# Side-chain replacements in a nanobody against a HlyD family adaptor

The target was the HlyD family efflux transporter periplasmic adaptor subunit from Chloroflexota.

Target sequence: MRTFREWVIKTEDLTEIDVVNVEEGQPVTVKLDALPGKEFKGNVLSISQSFSENQGDVVYEVTILLTDLDPAMRWGMTAVVTFE

Starting nanobody, numbered sequentially: QVQLVESGGGVVQPGRSLRLSCAASGSTSNIDEMGWYRQAPGKQRELVASINIRGGLTNYADSVKGRFTISRDNSKNTMYLQMNSLKPEDTAVYYCYALIRPDGGPGDSVDEIYWGQGTQVTVSS

The two are predicted to dock like this:
């Protein structure tokens, strides 16, 4: 009742070049490796920075909210995200 | 599953402080990240602050850096957002969230996110 669940994809270790044109609310297309031939819609929920000790520099994370649902979706499925 | 209960919202004058709390219960062992989003009327939900549970790394929106502090209780089931020097533009419904992923699962995978009910913060004279 007070808490609800959604599906997200978090893409990590992105560079500034990877995210330079990405905006919050931007539509994305998602393909799941386990569900070949299907495309799912989502949108960018947030773009965040983090520090990479290995690179000694800032990296970026993008969180995508999946807006399409499929009863075959499972937690942990590998996703490929295309920013539109 | 995970239950999130926010508290601490209210109406305050500009320049004042509020502290939000988010208590997590249920299957909390797989929580990888917690944080706060906010949504003002007619606007998109925006990330305010986050904390990575295992590493303790924090992240803040540029608009709140230096004014807001996210922290976690030693019990690790309750998260706080200390909001200092509040401005009218901070007015929004604040949502606690918890992101669930298995032991450092690979990026680019389908994860669960749980949202609390939201707590209203209003900053006005």
């Amino acid at each position: 009742m007070r808490t609800f669940r959604e599906w997200v994809i978090k893409t990590e270790d992105l560079t500034e070049i990877d995210v330079v044109n990405v905006e919050e609310g931007q539509p994305v297309t998602v393909k799941l490796d386990a569900l070949p031939g299907k495309e799912f819609k989502g949108n960018v929920l947030s773009i965040s920075q983090s520090f990479s000790e290995n690179q000694g520099d800032v990296v970026y994370e993008v969180t995508i909210l999946l807006t399409d649902l499929d009863p075959a979706m499972r937690w942990g499925m590998t996703a490929v995200v295309t920013f539109e | 599953q995970v239950q999130l209960v926010e508290s601490g919202g209210g109406v305050v004058q500009p320049g004042r402080s509020l502290r939000l709390s988010c208590a997590a219960s249920g299957s909390t062992s797989n929580i990888d990240e917690m944080g706060w989003y906010r949504q003002a009327p007619g606007k998109q939900r925006e990330l305010v602050a986050s904390i990575n549970i295992r590493g303790g790394l924090t992240n803040y929106a540029d608009s709140v850096k230096g004014r807001f502090t996210i922290s976690r209780d030693n019990s690790k089931n309750t998260m706080y957002l200390q909001m200092n020097s509040l401005k009218p533009e901070d007015t929004a419904v604040y949502y606690c969230y918890a992101l669930i992923r298995p032991d450092g699962g690979p990026g680019d995978s389908v994860d669960e996110i749980y949202w609390g009910q939201g707590t209203q913060v209003t900053v006005s004279s």

All structures and outcomes were computed rather than measured, with each effect judged by comparing predicted interfaces.

## 1. I31V/D108G

I31V/D108G scored below the starting design, which remained the baseline. In the nanobody's CDR3, Gly108 kept the backbone hydrogen bonds to target Lys10 and Ala79 but lost the aspartate's packing against Thr11. That loss, or glycine's flexibility, may have mattered, since position 31 in CDR1 made no steady contact either way.

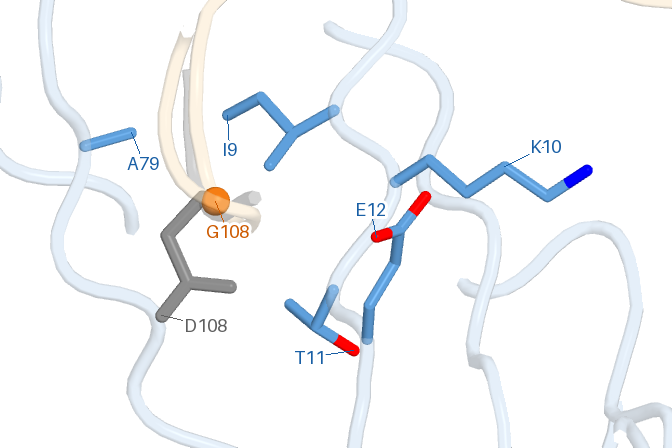
D108G near target Lys10, Thr11 and Ala79, with the old side chain gray, the new orange and target residues blue. Here and below, any dashes link polar atoms that lie close in one sampled model; the discussion ignores those that don't recur across predictions.

## 2. N30Y/Y114N

N30Y/Y114N was expected to hurt. Asn114 in CDR3 still lay against target Thr3 and Arg5, though an amide offers less surface than a ring. Position 30 in CDR1 lost its faint contact with target Trp75, and binder Ile100 lost its hold on the same residue.

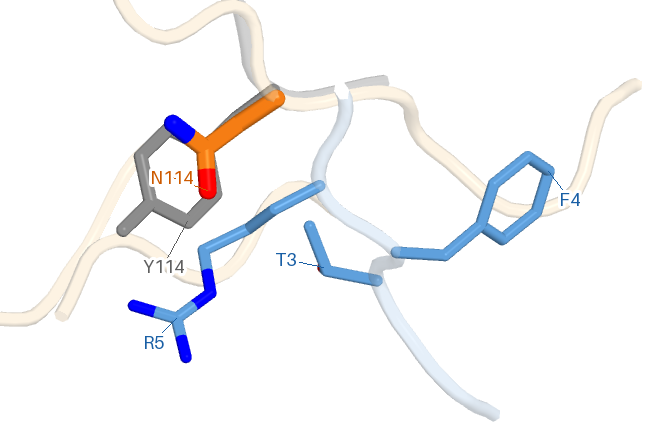
Y114N beside target Thr3, Phe4 and Arg5.

## 3. D111A/E112S

D111A/E112S scored above the baseline and was carried forward. Ala111 preserved the backbone bond to target Val8. Ser112 still touched target Arg5 but gave up the glutamate's salt bridge to it and its packing against Trp7 and Trp75. Shedding two CDR3 carboxylates may have made this stretch cheaper to bury, although neither replacement was tested alone.

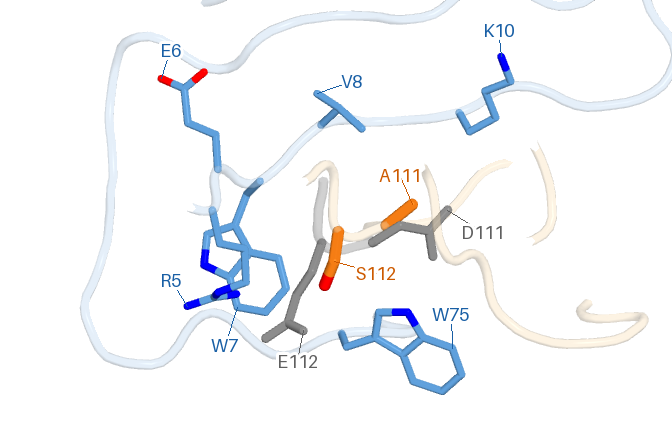
D111A/E112S with target Arg5, Trp7, Val8 and Trp75.

## 4. N52G/V110S

N52G/V110S scored far below the new baseline. Val110 in CDR3 had nestled among target Trp7, Ile9, Leu32 and Met77. Serine traded that packing for hydrogen bonds to the target backbone, probably a poor exchange in a hydrophobic pocket. Asn52 in CDR2 had only grazed target Ser50.

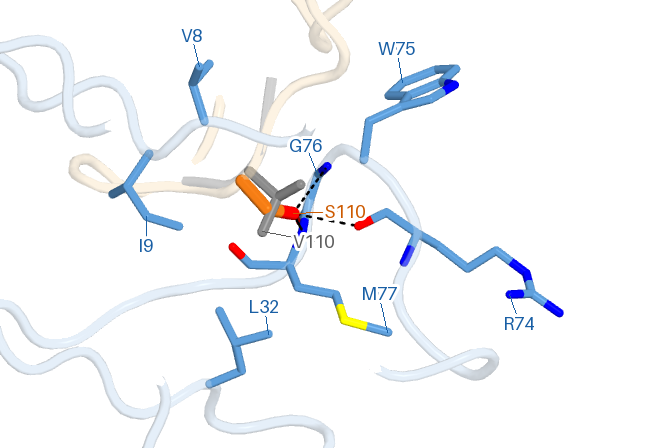
V110S among target Ile9, Leu32, Gly76 and Met77.

## 5. D108N/V110L

D108N/V110L scored level with the baseline and was not kept. Leu110 retained target Trp7 and Met77, reaching Met73 instead of Ile9 and Leu32, while Asn108 still rested against target Thr11. The pocket apparently had room for a larger hydrophobic side chain.

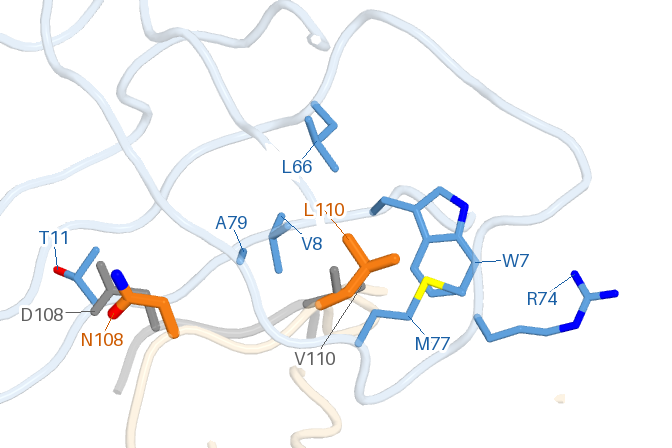
D108N/V110L near target Trp7, Thr11, Met77 and Ala79.

## 6. S109G/S112G

S109G/S112G was expected to hurt badly. Gly109 kept its backbone bond to target Lys10, but Gly112 no longer leaned on target Arg5. Two glycines may have loosened the CDR3 segment that paired with the target's strand, making it costlier to order.

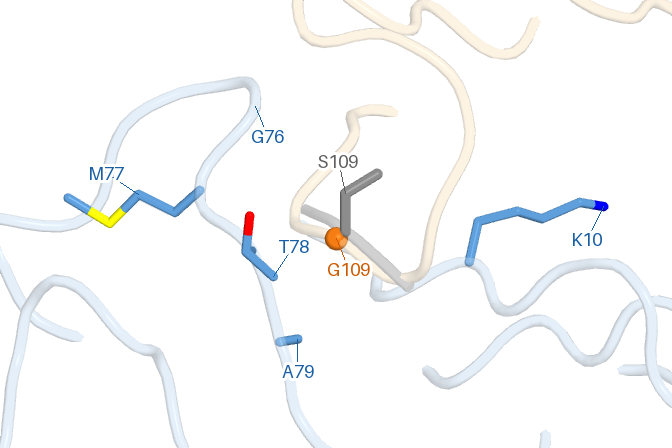
S109G beside target Lys10, Gly76 and Met77.

## 7. R54I/G105E

R54I/G105E made no appreciable difference, and the baseline stood. In CDR2, Ile54 exchanged a salt bridge with target Glu53 for a glancing contact with Phe51, suggesting that the bridge was dispensable. Position 105 in CDR3 only brushed target Glu12 before and after.

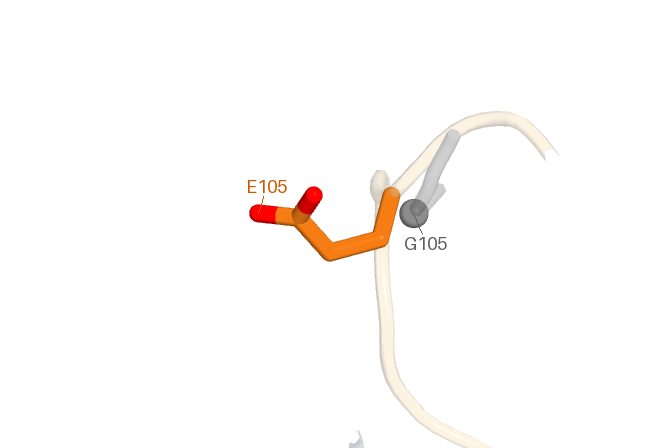
G105E, with no target residue close enough to draw.

## 8. R54G/Y114F

The R54G/Y114F variant scored below the baseline. Gly54 lost the bridge to target Glu53, while Phe114 kept tyrosine's contacts with target Thr3 and Arg5. Variant 7 had tolerated losing that bridge, so these contacts did not readily explain the decline.

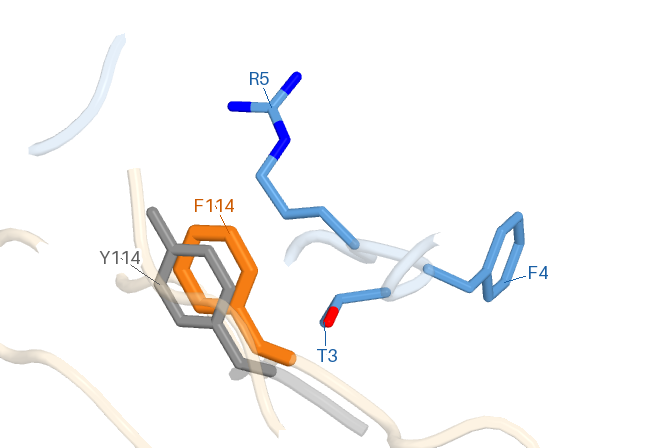
Y114F against target Thr3, Phe4 and Arg5.

## 9. D108S/A111D

D108S/A111D was expected to hurt. Ser108 lost the packing against target Thr11 and a hydrogen bond to the Glu12 backbone. Asp111 added contact with target Val8, but thereby placed a charge against a hydrophobic side chain. Either could have contributed, in keeping with variants 1 and 3.

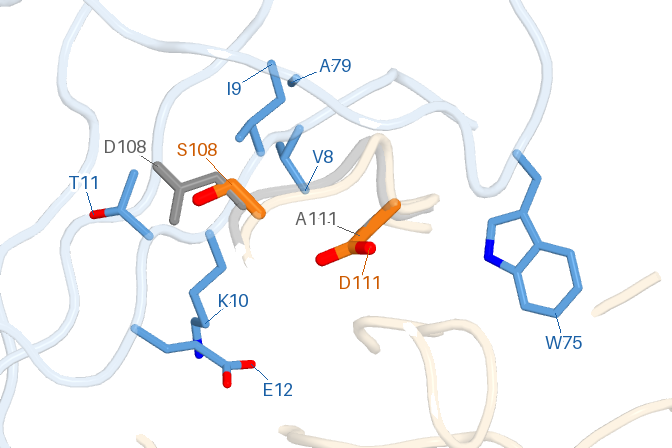
D108S/A111D near target Val8, Thr11 and Glu12.

## 10. L99Y/V110L

L99Y/V110L was expected to help and became the baseline, joining D111A/E112S. In CDR3, Leu99 had touched target Lys10, whereas the broader tyrosine covered Val8 too. Leu110 sat against target Trp7, Met73 and Met77, as in the neutral variant 5. That comparison pointed toward Tyr99 without isolating it, because variant 5 also carried D108N.

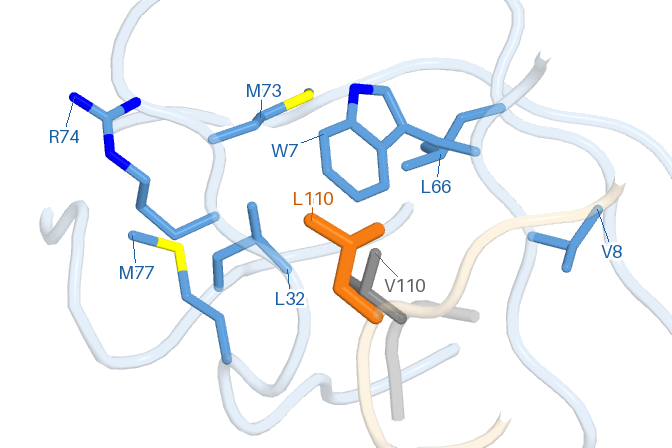
V110L among target Trp7, Leu32, Met73 and Met77.

## 11. D108N/I113L

D108N/I113L scored below this baseline. Asn108 stayed against target Thr11. Leu113 in CDR3 kept its backbone bond to target Glu6 and its contact with Val8, but stopped packing against Glu6. Isoleucine's β-branched shape, well suited to strands, may have fitted better.

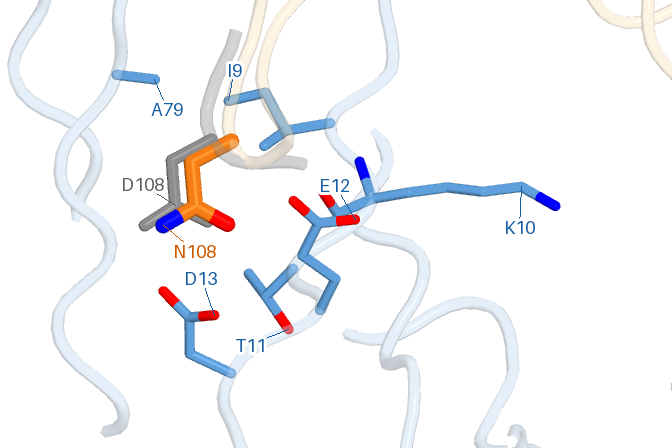
D108N beside target Lys10, Thr11 and Ala79.

## 12. L110E/S112N

L110E/S112N scored far below the baseline. The nanobody could not be placed reliably, leaving its new contacts unknown. Leu110 had occupied the pocket formed by target Trp7, Met73 and Met77, where burying a carboxylate would probably be costly. Any effect of Asn112 could not be separated.

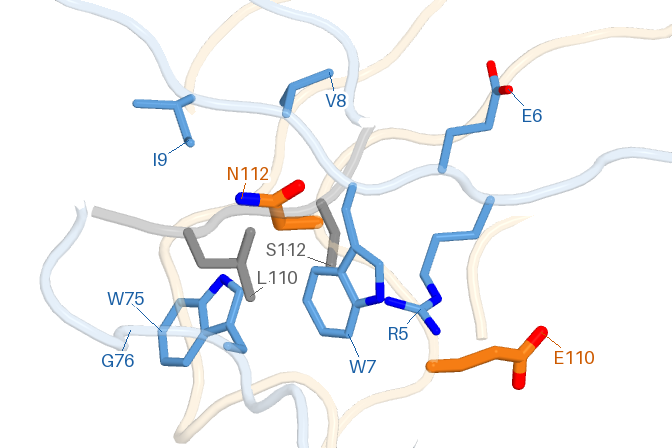
L110E/S112N laid onto the baseline's pose, near target Arg5, Trp7 and Trp75.

## 13. N59H/D103Y

With N59H/D103Y the prediction hardly moved, and neither replacement was retained. His59 in CDR2 swapped a hydrogen bond to the backbone of target Gln49 for packing against Ser48. Position 103 in CDR3 merely skimmed target Trp75 with either side chain.

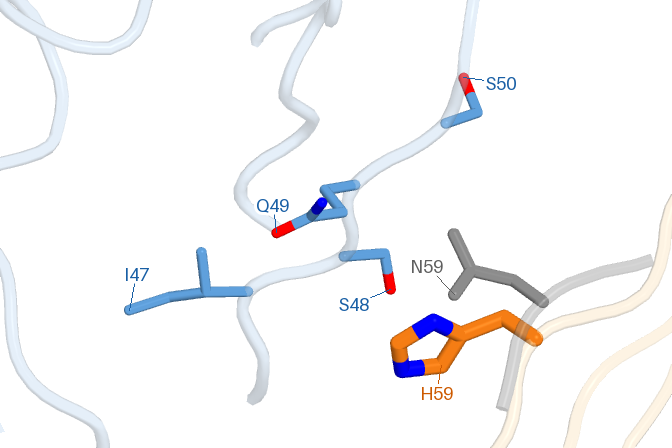
N59H alongside target Ser48, Gln49 and Ser50.

## 14. P102A/Y114L

P102A/Y114L was expected to hurt. Ala102 in CDR3 kept contact with target Trp75 but lost Gly76, and binder Ile100 lost its backbone hydrogen bond to Trp75. Leu114 still met target Thr3 and Arg5. Losing proline's rigidity, the aromatic ring or both may have been responsible.

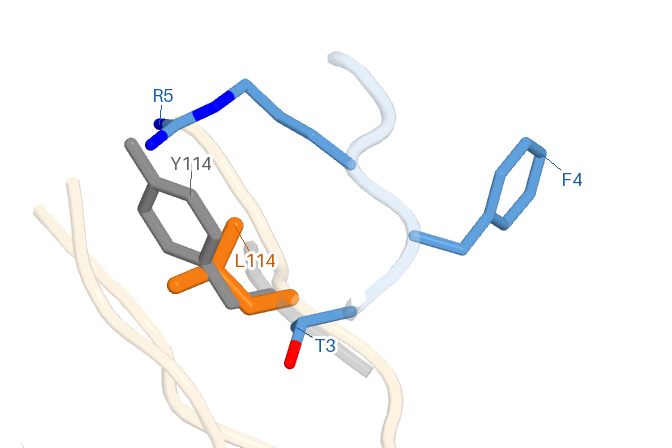
Y114L next to target Thr3, Phe4 and Arg5.

## 15. S109I/Y114F

S109I/Y114F scored about the same as the baseline and was set aside. Ile109 made only light contacts where serine had rested on target Gly76. Phe114 again lay against target Thr3 and Arg5, suggesting that the tyrosine hydroxyl was unnecessary in this combination.

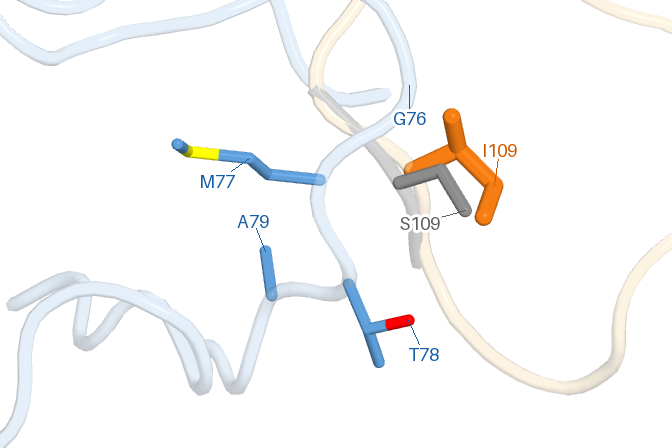
S109I near target Gly76, Met77, Thr78 and Ala79.

## 16. S109Q/L110N

S109Q/L110N was expected to hurt severely. No trustworthy arrangement of the complex emerged, so contacts could not be read. As in variants 4 and 12, a polar residue at binder position 110 accompanied a large drop, implying that even an uncharged amide suited the pocket poorly.

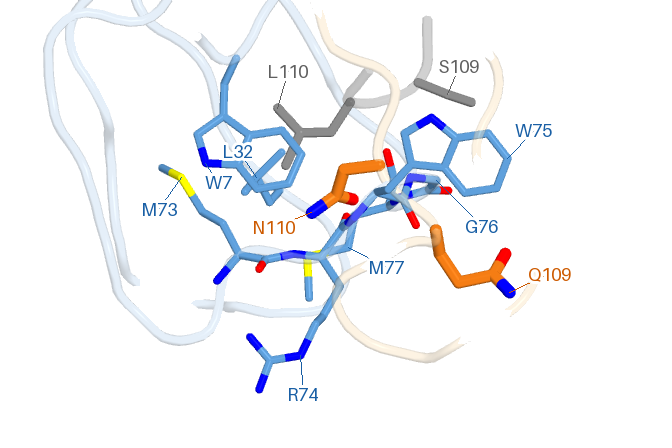
S109Q/L110N laid onto the baseline's pose, among target Trp7, Met73 and Met77.

## 17. Y99N/Y114D

Y99N/Y114D scored far below the baseline. Asn99 kept target Lys10 but lost Val8, while Asp114 lost target Thr3 and formed a salt bridge with Arg5. The new charge pair apparently could not make up for removing two broad aromatic surfaces.

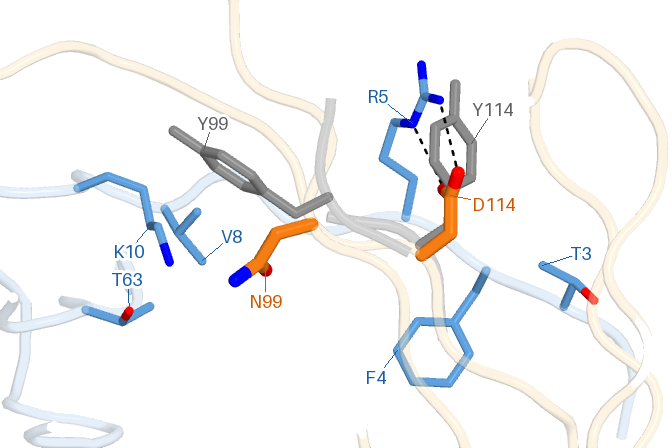
Y99N/Y114D with target Thr3, Arg5, Val8 and Lys10.

## 18. A111M/I113W

A111M/I113W was expected to hurt greatly. The predicted placement was too uncertain to interpret. Ala111 and Ile113 had made backbone bonds to target Val8 and Glu6, respectively, and two bulkier side chains may have crowded that strand pairing.

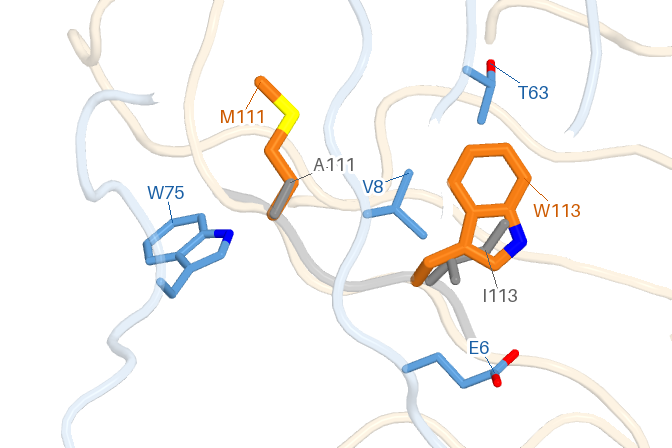
A111M/I113W near target Glu6, Val8, Thr63 and Trp75.

## 19. R101I/I113Y

R101I/I113Y scored below the baseline. Ile101 in CDR3 lost the salt bridge to target Glu12. Tyr113 reached target Lys10, Leu45 and Thr63 but, like leucine earlier, stopped packing against Glu6. Either loss may have outweighed the added contacts.

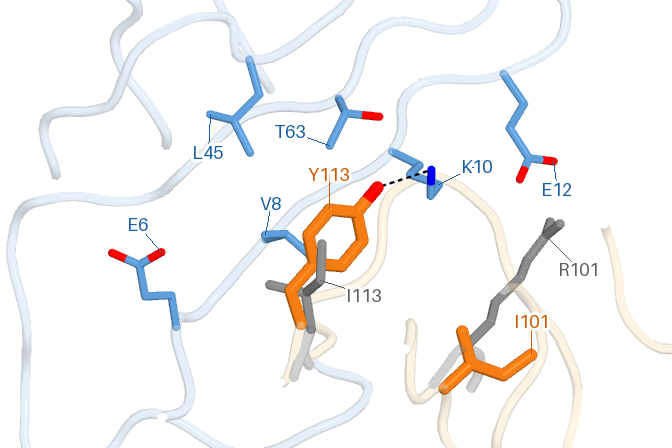
R101I/I113Y among target Glu6, Lys10, Glu12 and Leu45.

## The final design and what the predictions favored

The best design was variant 10, carrying L99Y/V110L/D111A/E112S, and it scored far above the start with a confidently predicted interface.

Final sequence: QVQLVESGGGVVQPGRSLRLSCAASGSTSNIDEMGWYRQAPGKQRELVASINIRGGLTNYADSVKGRFTISRDNSKNTMYLQMNSLKPEDTAVYYCYAYIRPDGGPGDSLASIYWGQGTQVTVSS

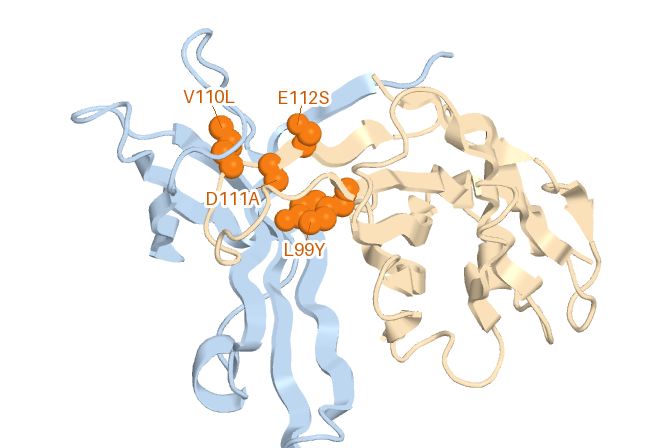
The final complex, with the target pale blue, the binder pale orange and side chains differing from the start as orange spheres.

The predictions favored a binder whose CDR3 and adjoining framework paired with a target strand, through backbone bonds from Ala111, Ile113 and Trp115 to target Val8, Glu6 and Phe4. The clearest side-chain preference was for valine or leucine at binder position 110, in the pocket around target Trp7 and Met77.

Because replacements came in pairs, individual preferences remained inferences. On the binder, they pointed to tyrosine at 99 over target Val8 and Lys10, an aromatic ring at 114 against target Thr3 and Arg5, and aspartate or perhaps asparagine at 108 against target Thr11. Small, uncharged Ala111 and Ser112 were favored together, as was keeping Pro102 and Ile113.

The predictions argued against polar residues at 110, paired glycines at 109 and 112, and added bulk at 111 and 113. Extra hydrogen bonds or salt bridges did not rescue variants that gave up hydrophobic packing at 110 or the rings at 99 and 114.